User: The target is an RNA-directed DNA polymerase from Araneus ventricosus, possibly just one domain: MTHVDALSRSPINIFCISFDNILPRLKSAQDSDNEVKAIKELLRISAYEDCCDPNGILYKFVEGKELVVVPDNMQTEIIRNAHERGHTGVKYTEKHLQDYYYIPKLRQKVEKIISNCVHCI

The starting nanobody is: QLQLVESGGGLVQPGGSLRLSCEASGSISGIYSMAWYRQAPGKQRELVAWISNDGGTRYADSVKGRFTISRDNAKNTVYLQMNSLRPEDTAIYYCAALQYGLYPPERHWGKGTPVTVSS

Backbone model:
Amino acid sequence: MTHVDALSRSPINIFCISFDNILPRLKSAQDSDNEVKAIKELLRISAYEDCCDPNGILYKFVEGKELVVVPDNMQTEIIRNAHERGHTGVKYTEKHLQDYYYIPKLRQKVEKIISNCVHCI
Amino acid sequence: QLQLVESGGGLVQPGGSLRLSCEASGSISGIYSMAWYRQAPGKQRELVAWISNDGGTRYADSVKGRFTISRDNAKNTVYLQMNSLRPEDTAIYYCAALQYGLYPPERHWGKGTPVTVSS
Repeated sequence: MTHVDALSRSPINIFCISFDNILPRLKSAQDSDNEVKAIKELLRISAYEDCCDPNGILYKFVEGKELVVVPDNMQTEIIRNAHERGHTGVKYTEKHLQDYYYIPKLRQKVEKIISNCVHCI
Repeated sequence: QLQLVESGGGLVQPGGSLRLSCEASGSISGIYSMAWYRQAPGKQRELVAWISNDGGTRYADSVKGRFTISRDNAKNTVYLQMNSLRPEDTAIYYCAALQYGLYPPERHWGKGTPVTVSS
């Protein structure tokens, strides 16, 4: 069986996204959010607040980094997953999320989720 | 895991051109976007050019019309064509990639390639 050998000799497209990527879930959540939908429509005709929407996914540039805009209905999940990966404290959890996700009032939301974590008390 | 290797930097006269390359290797699945940043001595690192996996691009105002970011998916490589270079373009240029997956996303950085624009 040489299936692996054939794959190892083929060029791999660096822009290929796996099905388990969180981006498709974020895109679906963004497309269900009326405010995000309105921003995406505006971006078709003009610039708006350092935003862009490549691949239909809304991002906001903050200090030169593209942060994916997290709709309200996914914010708790994303924060909880980041905390529970190692039960990290507020500062580490916030720092990790700030590099990738745009979540308004992030510190307050992280503090609330961690204060309710039984394993961390 | 994911490795980014820049090349193509060097010394060039004002008005000259350089083409930077960034080759991605290792665990390259899930790269959403790649970008070039630069950092001059004593300054903060700044975004220069950005390209998404659907071909969308974004440029710093200071380089619009002079620099072009492009990609070659067959070679897993992103390029920065820098034309009409000026002394203020002198910096270390870093390649970066944003990668998403089952785990929290990661932003990966190359080691940088120096560009000096001077007589």

Where do they meet?

Reply: All structures and binding effects here are a prediction model's presumably reasonable guesses, not measurements. Numbering is sequential along each chain, without an antibody scheme.

Target E66 is central, contacted by binder S33, W50, L98 and R107. CDR1 follows target I12 to C16, CDR2 covers target D50, P54 and F61, and CDR3 reaches target I22, L23, R85 and Y100. Both chains have a Y100.

User: What does the first trial, binder mutations N53H/D54L/Y100V, do?

Reply: N53 touches target F15, D54 meets target P54 and N55, and binder Y100 lies against target I22 and L23. The variant comes out behind in the prediction. It has no reliable pose, so contacts cannot show which mutation is responsible.

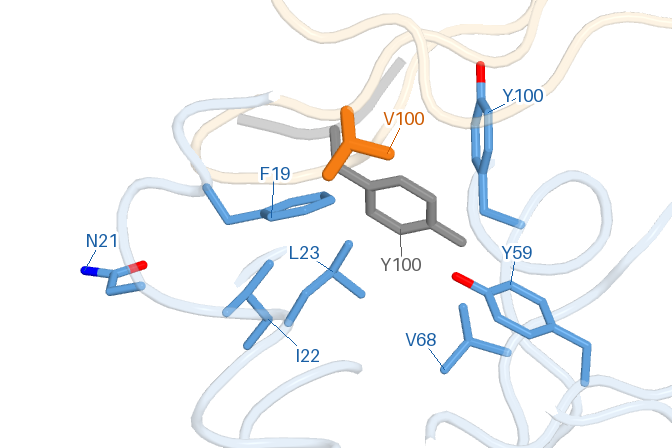
Y100V near target I22 and L23, with the old side chain gray, the new one orange and target residues blue. In every panel, a dashed line is a polar contact in that particular model; the text follows the consensus of the predictions, so the two can differ.

User: And Y32F/Y103F?

Reply: Y32 touches target L23, P54, N55 and Y59, hydrogen bonding to the P54 backbone; Y103 rests on target R85. The pair is predicted to improve binding and enters the working design. F32 keeps target P54 and Y59, F103 keeps target R85, and binder R58 adds packing against target D50. The hydroxyls seem dispensable, though neither mutation can be credited alone.

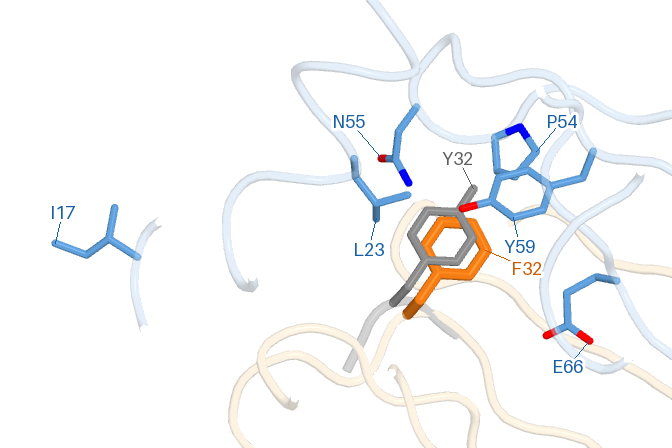
Y32F beside target L23, P54 and Y59.

User: How does R58M/Y100V fare?

Reply: R58 forms a salt bridge with target D50 and leans on target F61; binder Y100 touches target L23. The calculation strongly disfavors this pair, and its placement is uncertain. Neutral methionine cannot form the salt bridge, and valine may be too short to replace the ring.

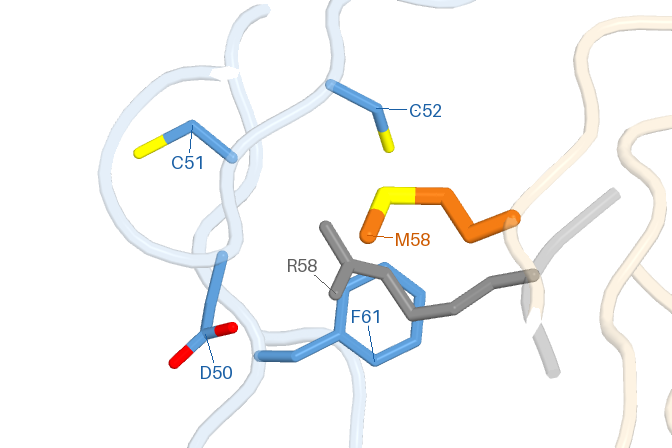
R58M beside target D50 and F61.

User: What about F32N/Y100F/G101A?

Reply: F32 sits against target P54 and Y59, binder Y100 meets target L23, and G101 grazes target D20. Predicted binding is about unchanged, so the working design stays. In a shifted pose, N32 hydrogen bonds to target Y59, while F100 contacts target L23, V68 and Y101 and bonds through its backbone to target N21. A101 remains peripheral. Gains and losses may cancel.

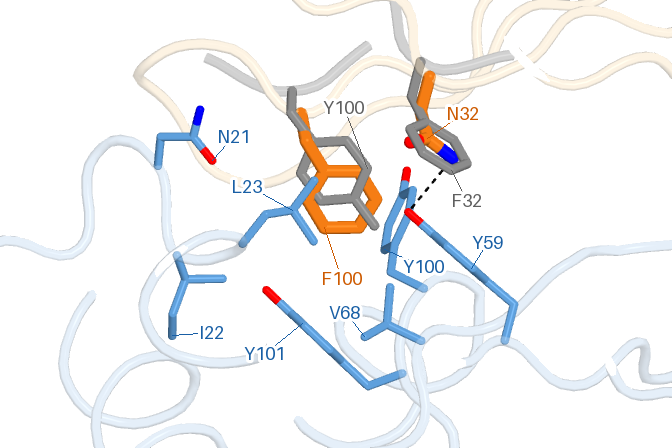
Y100F and F32N among target L23, Y59 and V68.

User: What happens with R58Y/Y100F/P104G?

Reply: R58 engages target D50 and F61, binder Y100 touches target L23, and P104 brushes target R85. The predicted effect is negative, with no dependable pose. Losing the charge pair is one possible cause.

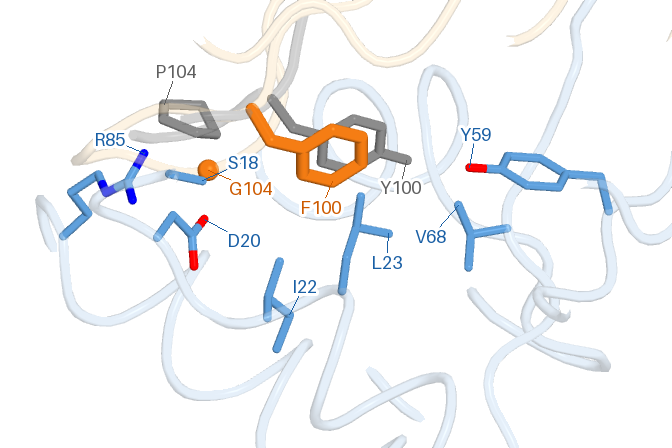
Y100F and P104G with target L23 and R85.

User: And D54S/R58G/P104N?

Reply: D54 hydrogen bonds to the target's N55 backbone, R58 pairs with target D50, and P104 hardly reaches target R85. This trial comes out far behind in the prediction. No clear pose emerges, but shortening the CDR2 side chains plausibly removes both polar bonding and packing.

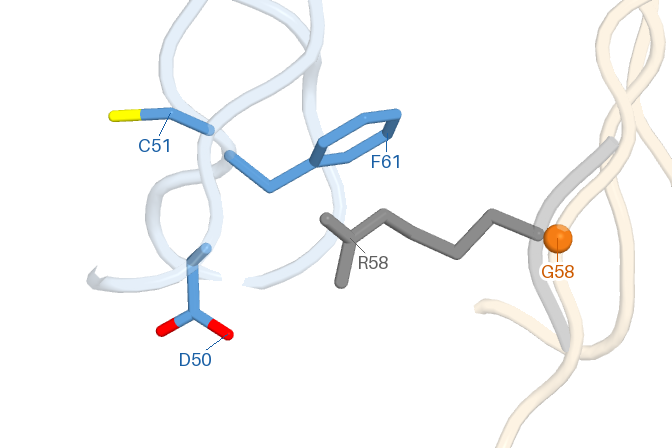
R58G, laid onto the earlier design's pose, near target D50 and F61.

User: What does W50N/P105F do?

Reply: W50 lies against target C52, F61 and E66, hydrogen bonding to E66; P105 rests on target Y100. These mutations are predicted to impair binding severely, leaving the pose unresolved. Asparagine probably cannot replace tryptophan's broad surface, and phenylalanine may disturb a loop shaped by proline.

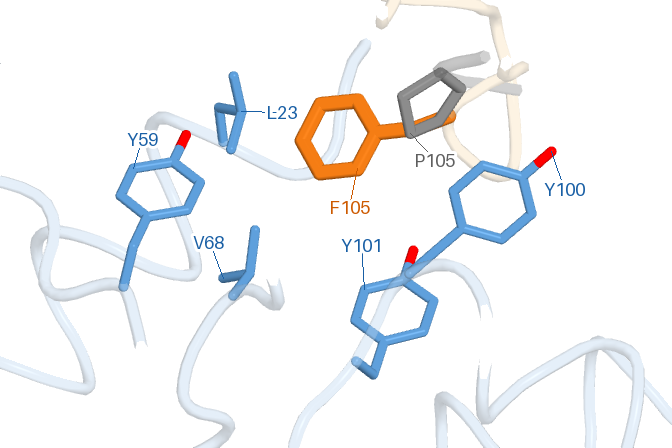
P105F near target Y100 and Y101.

User: How about F32Y/D54S/R58D?

Reply: F32 contacts target P54 and Y59, D54 bonds to target N55, and R58 pairs with target D50. The combination is heavily disfavored by the calculation and cannot be placed reliably. Aspartate at binder position 58 may be repelled by target D50.

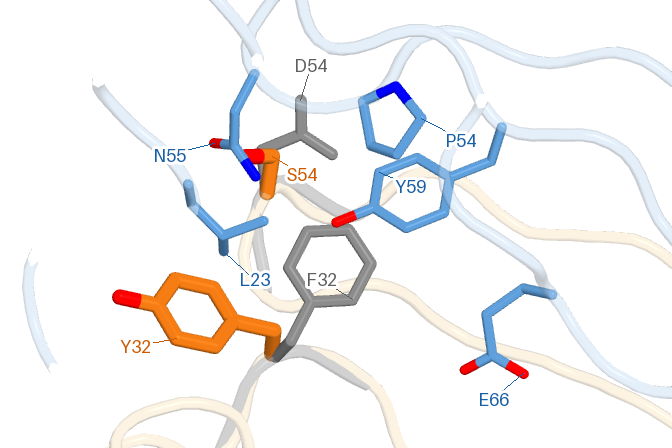
F32Y and D54S, overlaid on the earlier design's pose, near target P54, N55 and Y59.

User: And F32N/L98G/Y100F?

Reply: F32 meets target P54 and Y59, L98 lies against target E66 and Y100, and binder Y100 touches target L23. The predicted effect is strongly negative, without a settled pose. Since F32N/Y100F is tolerated alongside G101A, suspicion falls on L98G, which could leave a central cavity.

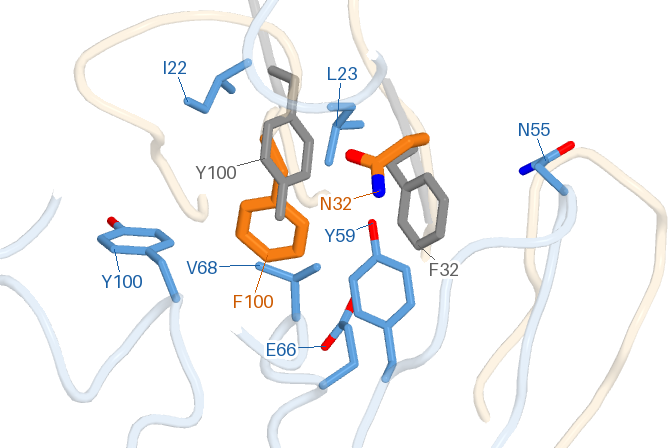
Y100F and F32N, placed on the earlier design's pose, near target L23 and Y59.

User: What comes of G56T/L98M/P104G?

Reply: G56 has no consistent partner, L98 contacts target E66 and Y100, and P104 skims target R85. This variant comes out far ahead in the prediction and becomes the working design. M98 keeps leucine's partners, T56 grazes target C52 and P54, and G104 brushes target Y101. Binder F32 gains target L23, and binder I28 and N76 add contacts with target N13 and I14, while binder Y37 loses packing on target G64. Flexible methionine may fit the center better, but the contacts do not clearly explain so large a gain.

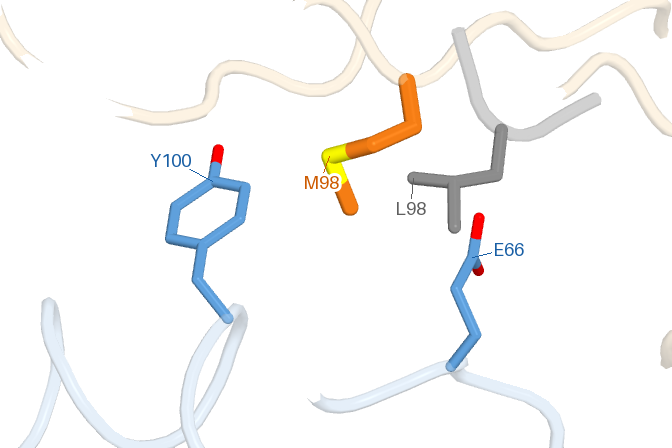
L98M beside target E66 and Y100.

User: What about S33T/R58Y/L102R?

Reply: S33 hydrogen bonds to target E66, R58 engages target D50, F61 and the C51 backbone, and L102 touches target D20. The calculation strongly disfavors the set. T33 retains its bond, Y58 keeps target F61 and hydrogen bonds to target D50, and R102 scarcely reaches target D20. Trading a salt bridge for a neutral hydrogen bond may be costly, and binder Y100 also loses target I22.

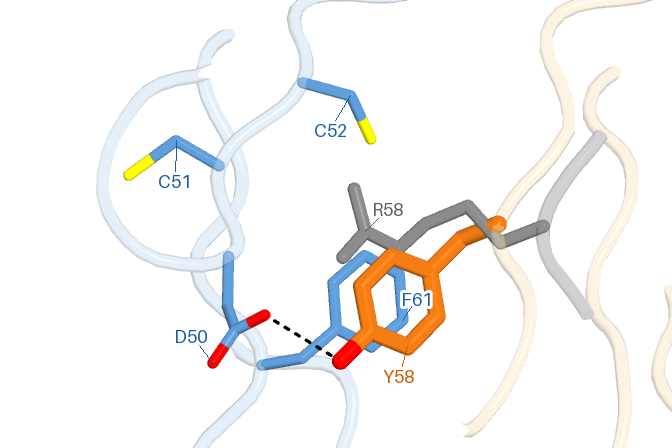
R58Y beside target D50, C51 and F61.

User: And I28T/Y100M/L102I?

Reply: I28 covers target I12 to I14, and L102 touches target D20. Binder Y100 lies along target N21 to L23 and hydrogen bonds to target Y59. The trial is predicted to impair binding greatly, with no trustworthy pose. Methionine lacks tyrosine's ring and hydroxyl, which may contribute.

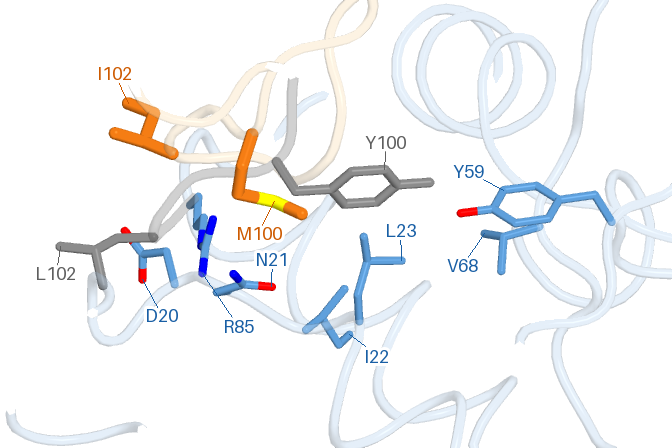
Y100M and L102I near target D20, L23 and Y59.

User: How does R58Y/Y100F compare?

Reply: R58 holds target D50, C51 and F61, while binder Y100 meets target N21 to L23 and Y59. The pair comes out behind in the prediction. Y58 still rests on target D50 and F61, and F100 on target I22 and L23, but their salt bridge and hydrogen bonds disappear. Packing alone apparently does not compensate.

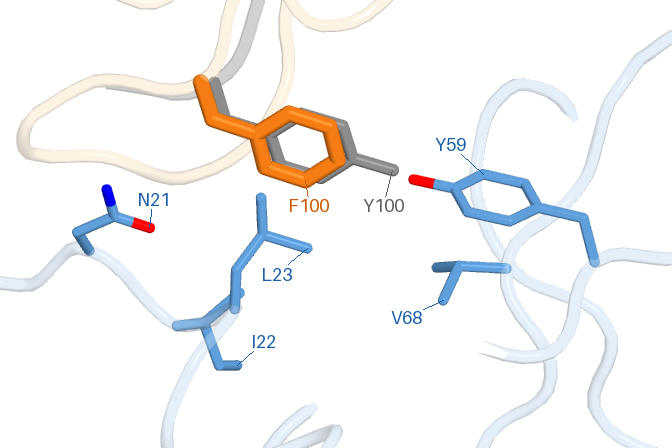
Y100F beside target I22, L23 and Y59.

User: What happens with I28T/F32N/L102R?

Reply: I28 touches target I12 to I14, F32 meets target L23, P54 and Y59, and L102 rests on target D20. The set is favored by the calculation and joins the working design. N32 keeps target L23 and hydrogen bonds to target Y59. Binder G101 and R102 pair backbone to backbone with target D20 and F19, and binder F103 gains a backbone hydrogen bond with target R85. Meanwhile T28 disengages, and other contacts with target I14 and F15 fade. The CDR3 bonds may outweigh those losses, and none directly uses arginine's charge.

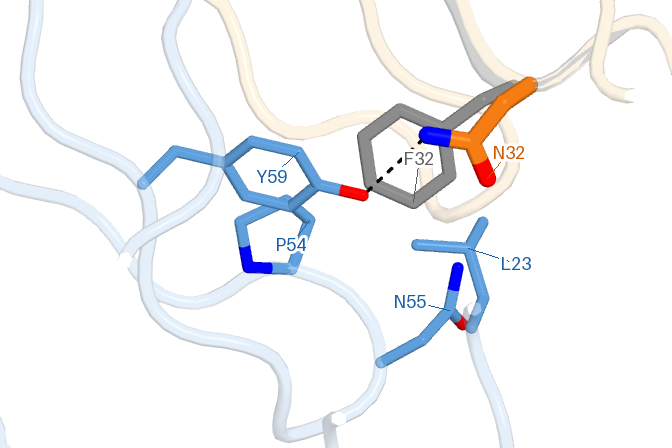
F32N among target L23, P54 and Y59.

User: And N32F/S52Y?

Reply: N32 touches target L23 and bonds to target Y59; S52 sits against target P54. Here the predicted effect is sharply negative. Y52 spreads over target P54, N55 and Y59, taking the Y59 hydrogen bond, while F32 contacts target L23 and Y100. The backbone pairing with target F19 and D20 is lost. Since F32 is tolerated earlier beside serine, the rings together may crowd this patch.

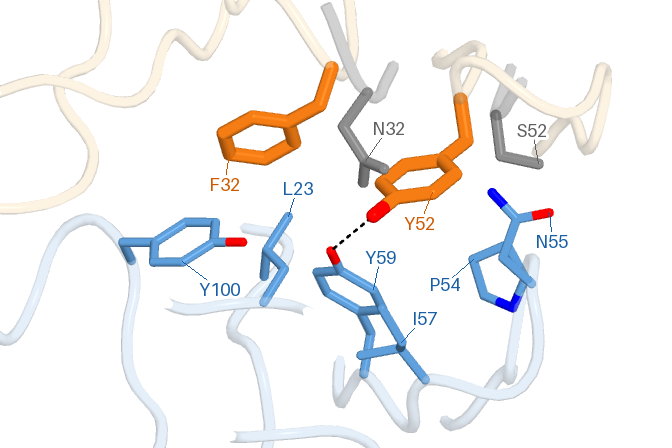
S52Y and N32F around target L23, P54 and Y59.

User: What does F103P/R107K do?

Reply: F103 lies on target R85 with a backbone hydrogen bond. R107 forms a salt bridge with target E66 and bonds to target D99 and Y100. The pair is predicted to impair binding. P103 keeps only packing, and K107 only the target Y100 bond. Binder R102 swaps its target F19 bond for a salt bridge with target D20. Lysine probably lacks the reach and branched bonding geometry of arginine, and proline may constrain the loop.

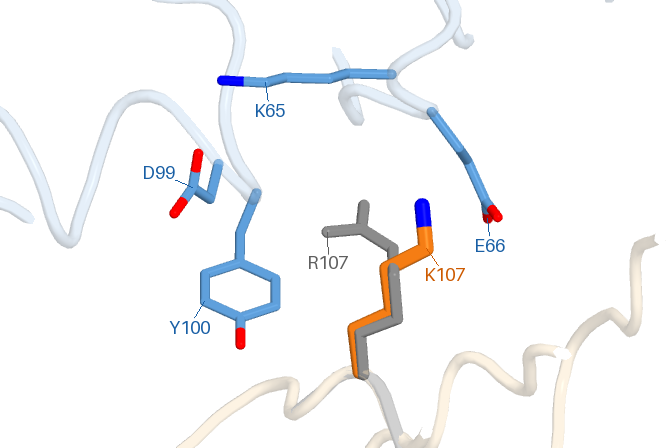
R107K near target E66, D99 and Y100.

User: How about Y100F/F103Y/G104E?

Reply: Binder Y100 contacts target I22 and L23, F103 holds target R85, and G104 lightly touches target F19 and Y101. This variant is disfavored by the calculation. F100 adds target N21 and V68, E104 takes over target R85, and Y103 moves to hydrogen bond with target R25 and E77. The backbone pairing with target F19 and D20 disappears, and may matter more than the added contacts.

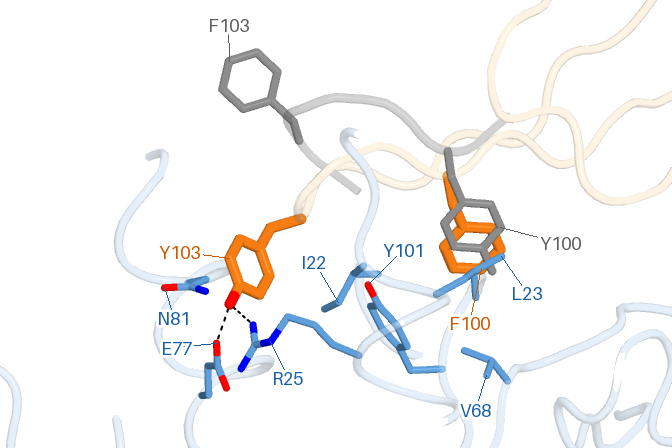
Y100F and F103Y with target I22, R25, V68 and E77.

User: And D54I/M98Y/F103Y?

Reply: D54 touches target P54 and bonds to the target's N55 backbone, M98 meets target E66 and Y100, and F103 holds target R85. The trial falls far behind in the prediction. I54 and Y103 keep their packing but lose the hydrogen bonds. Y98 bonds to the target's E66 backbone but leaves target Y100, and binder L47 loses target F61. Extra central bulk and the missing N55 bond could both contribute, despite new CDR3 bonds elsewhere.

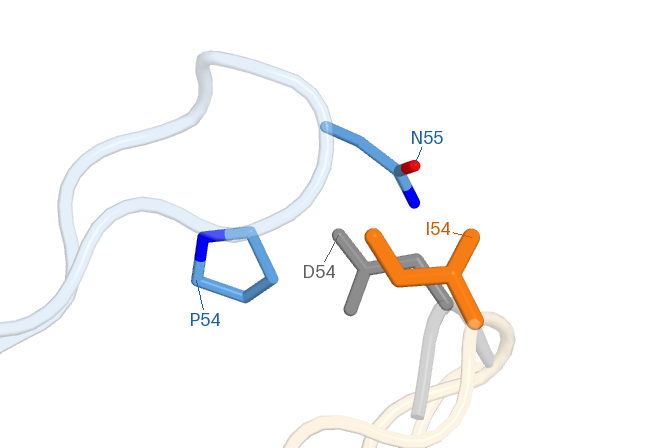
D54I beside target P54 and N55.

User: Which design is best overall?

Reply: The working design carrying I28T/Y32N/G56T/L98M/L102R/Y103F/P104G comes out far ahead of the start in the prediction, with a confidently modelled interface.

Its sequence is: QLQLVESGGGLVQPGGSLRLSCEASGSTSGINSMAWYRQAPGKQRELVAWISNDGTTRYADSVKGRFTISRDNAKNTVYLQMNSLRPEDTAIYYCAAMQYGRFGPERHWGKGTPVTVSS

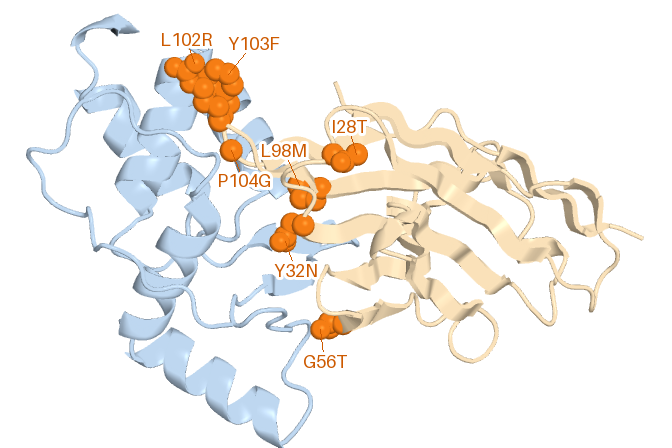
The final complex, with the target pale blue, the binder pale orange and side chains that differ from the start as orange spheres.

User: What does this target want from a binder?

Reply: Every trial combines mutations, so individual preferences are inferences. The predictions favor surrounding target E66 with a small hydroxyl side chain at binder position 33, tryptophan at 50, methionine or leucine at 98 and arginine at 107. In CDR2, they favor arginine at 58 for target D50, aspartate at 54 for the target's N55 backbone, and a small residue at 52.

Near target L23 and Y59, binder position 32 accepts phenylalanine or asparagine, and 100 suits a ring, preferably tyrosine. CDR3 does best with its backbone paired to target F19 and D20, phenylalanine at 103 against target R85, glycine at 104 and proline at 105.

The predictions disfavor combinations that replace binder W50, D54, R58 or R107, remove the ring at 100, put glycine or tyrosine at 98, or crowd rings into both 32 and 52.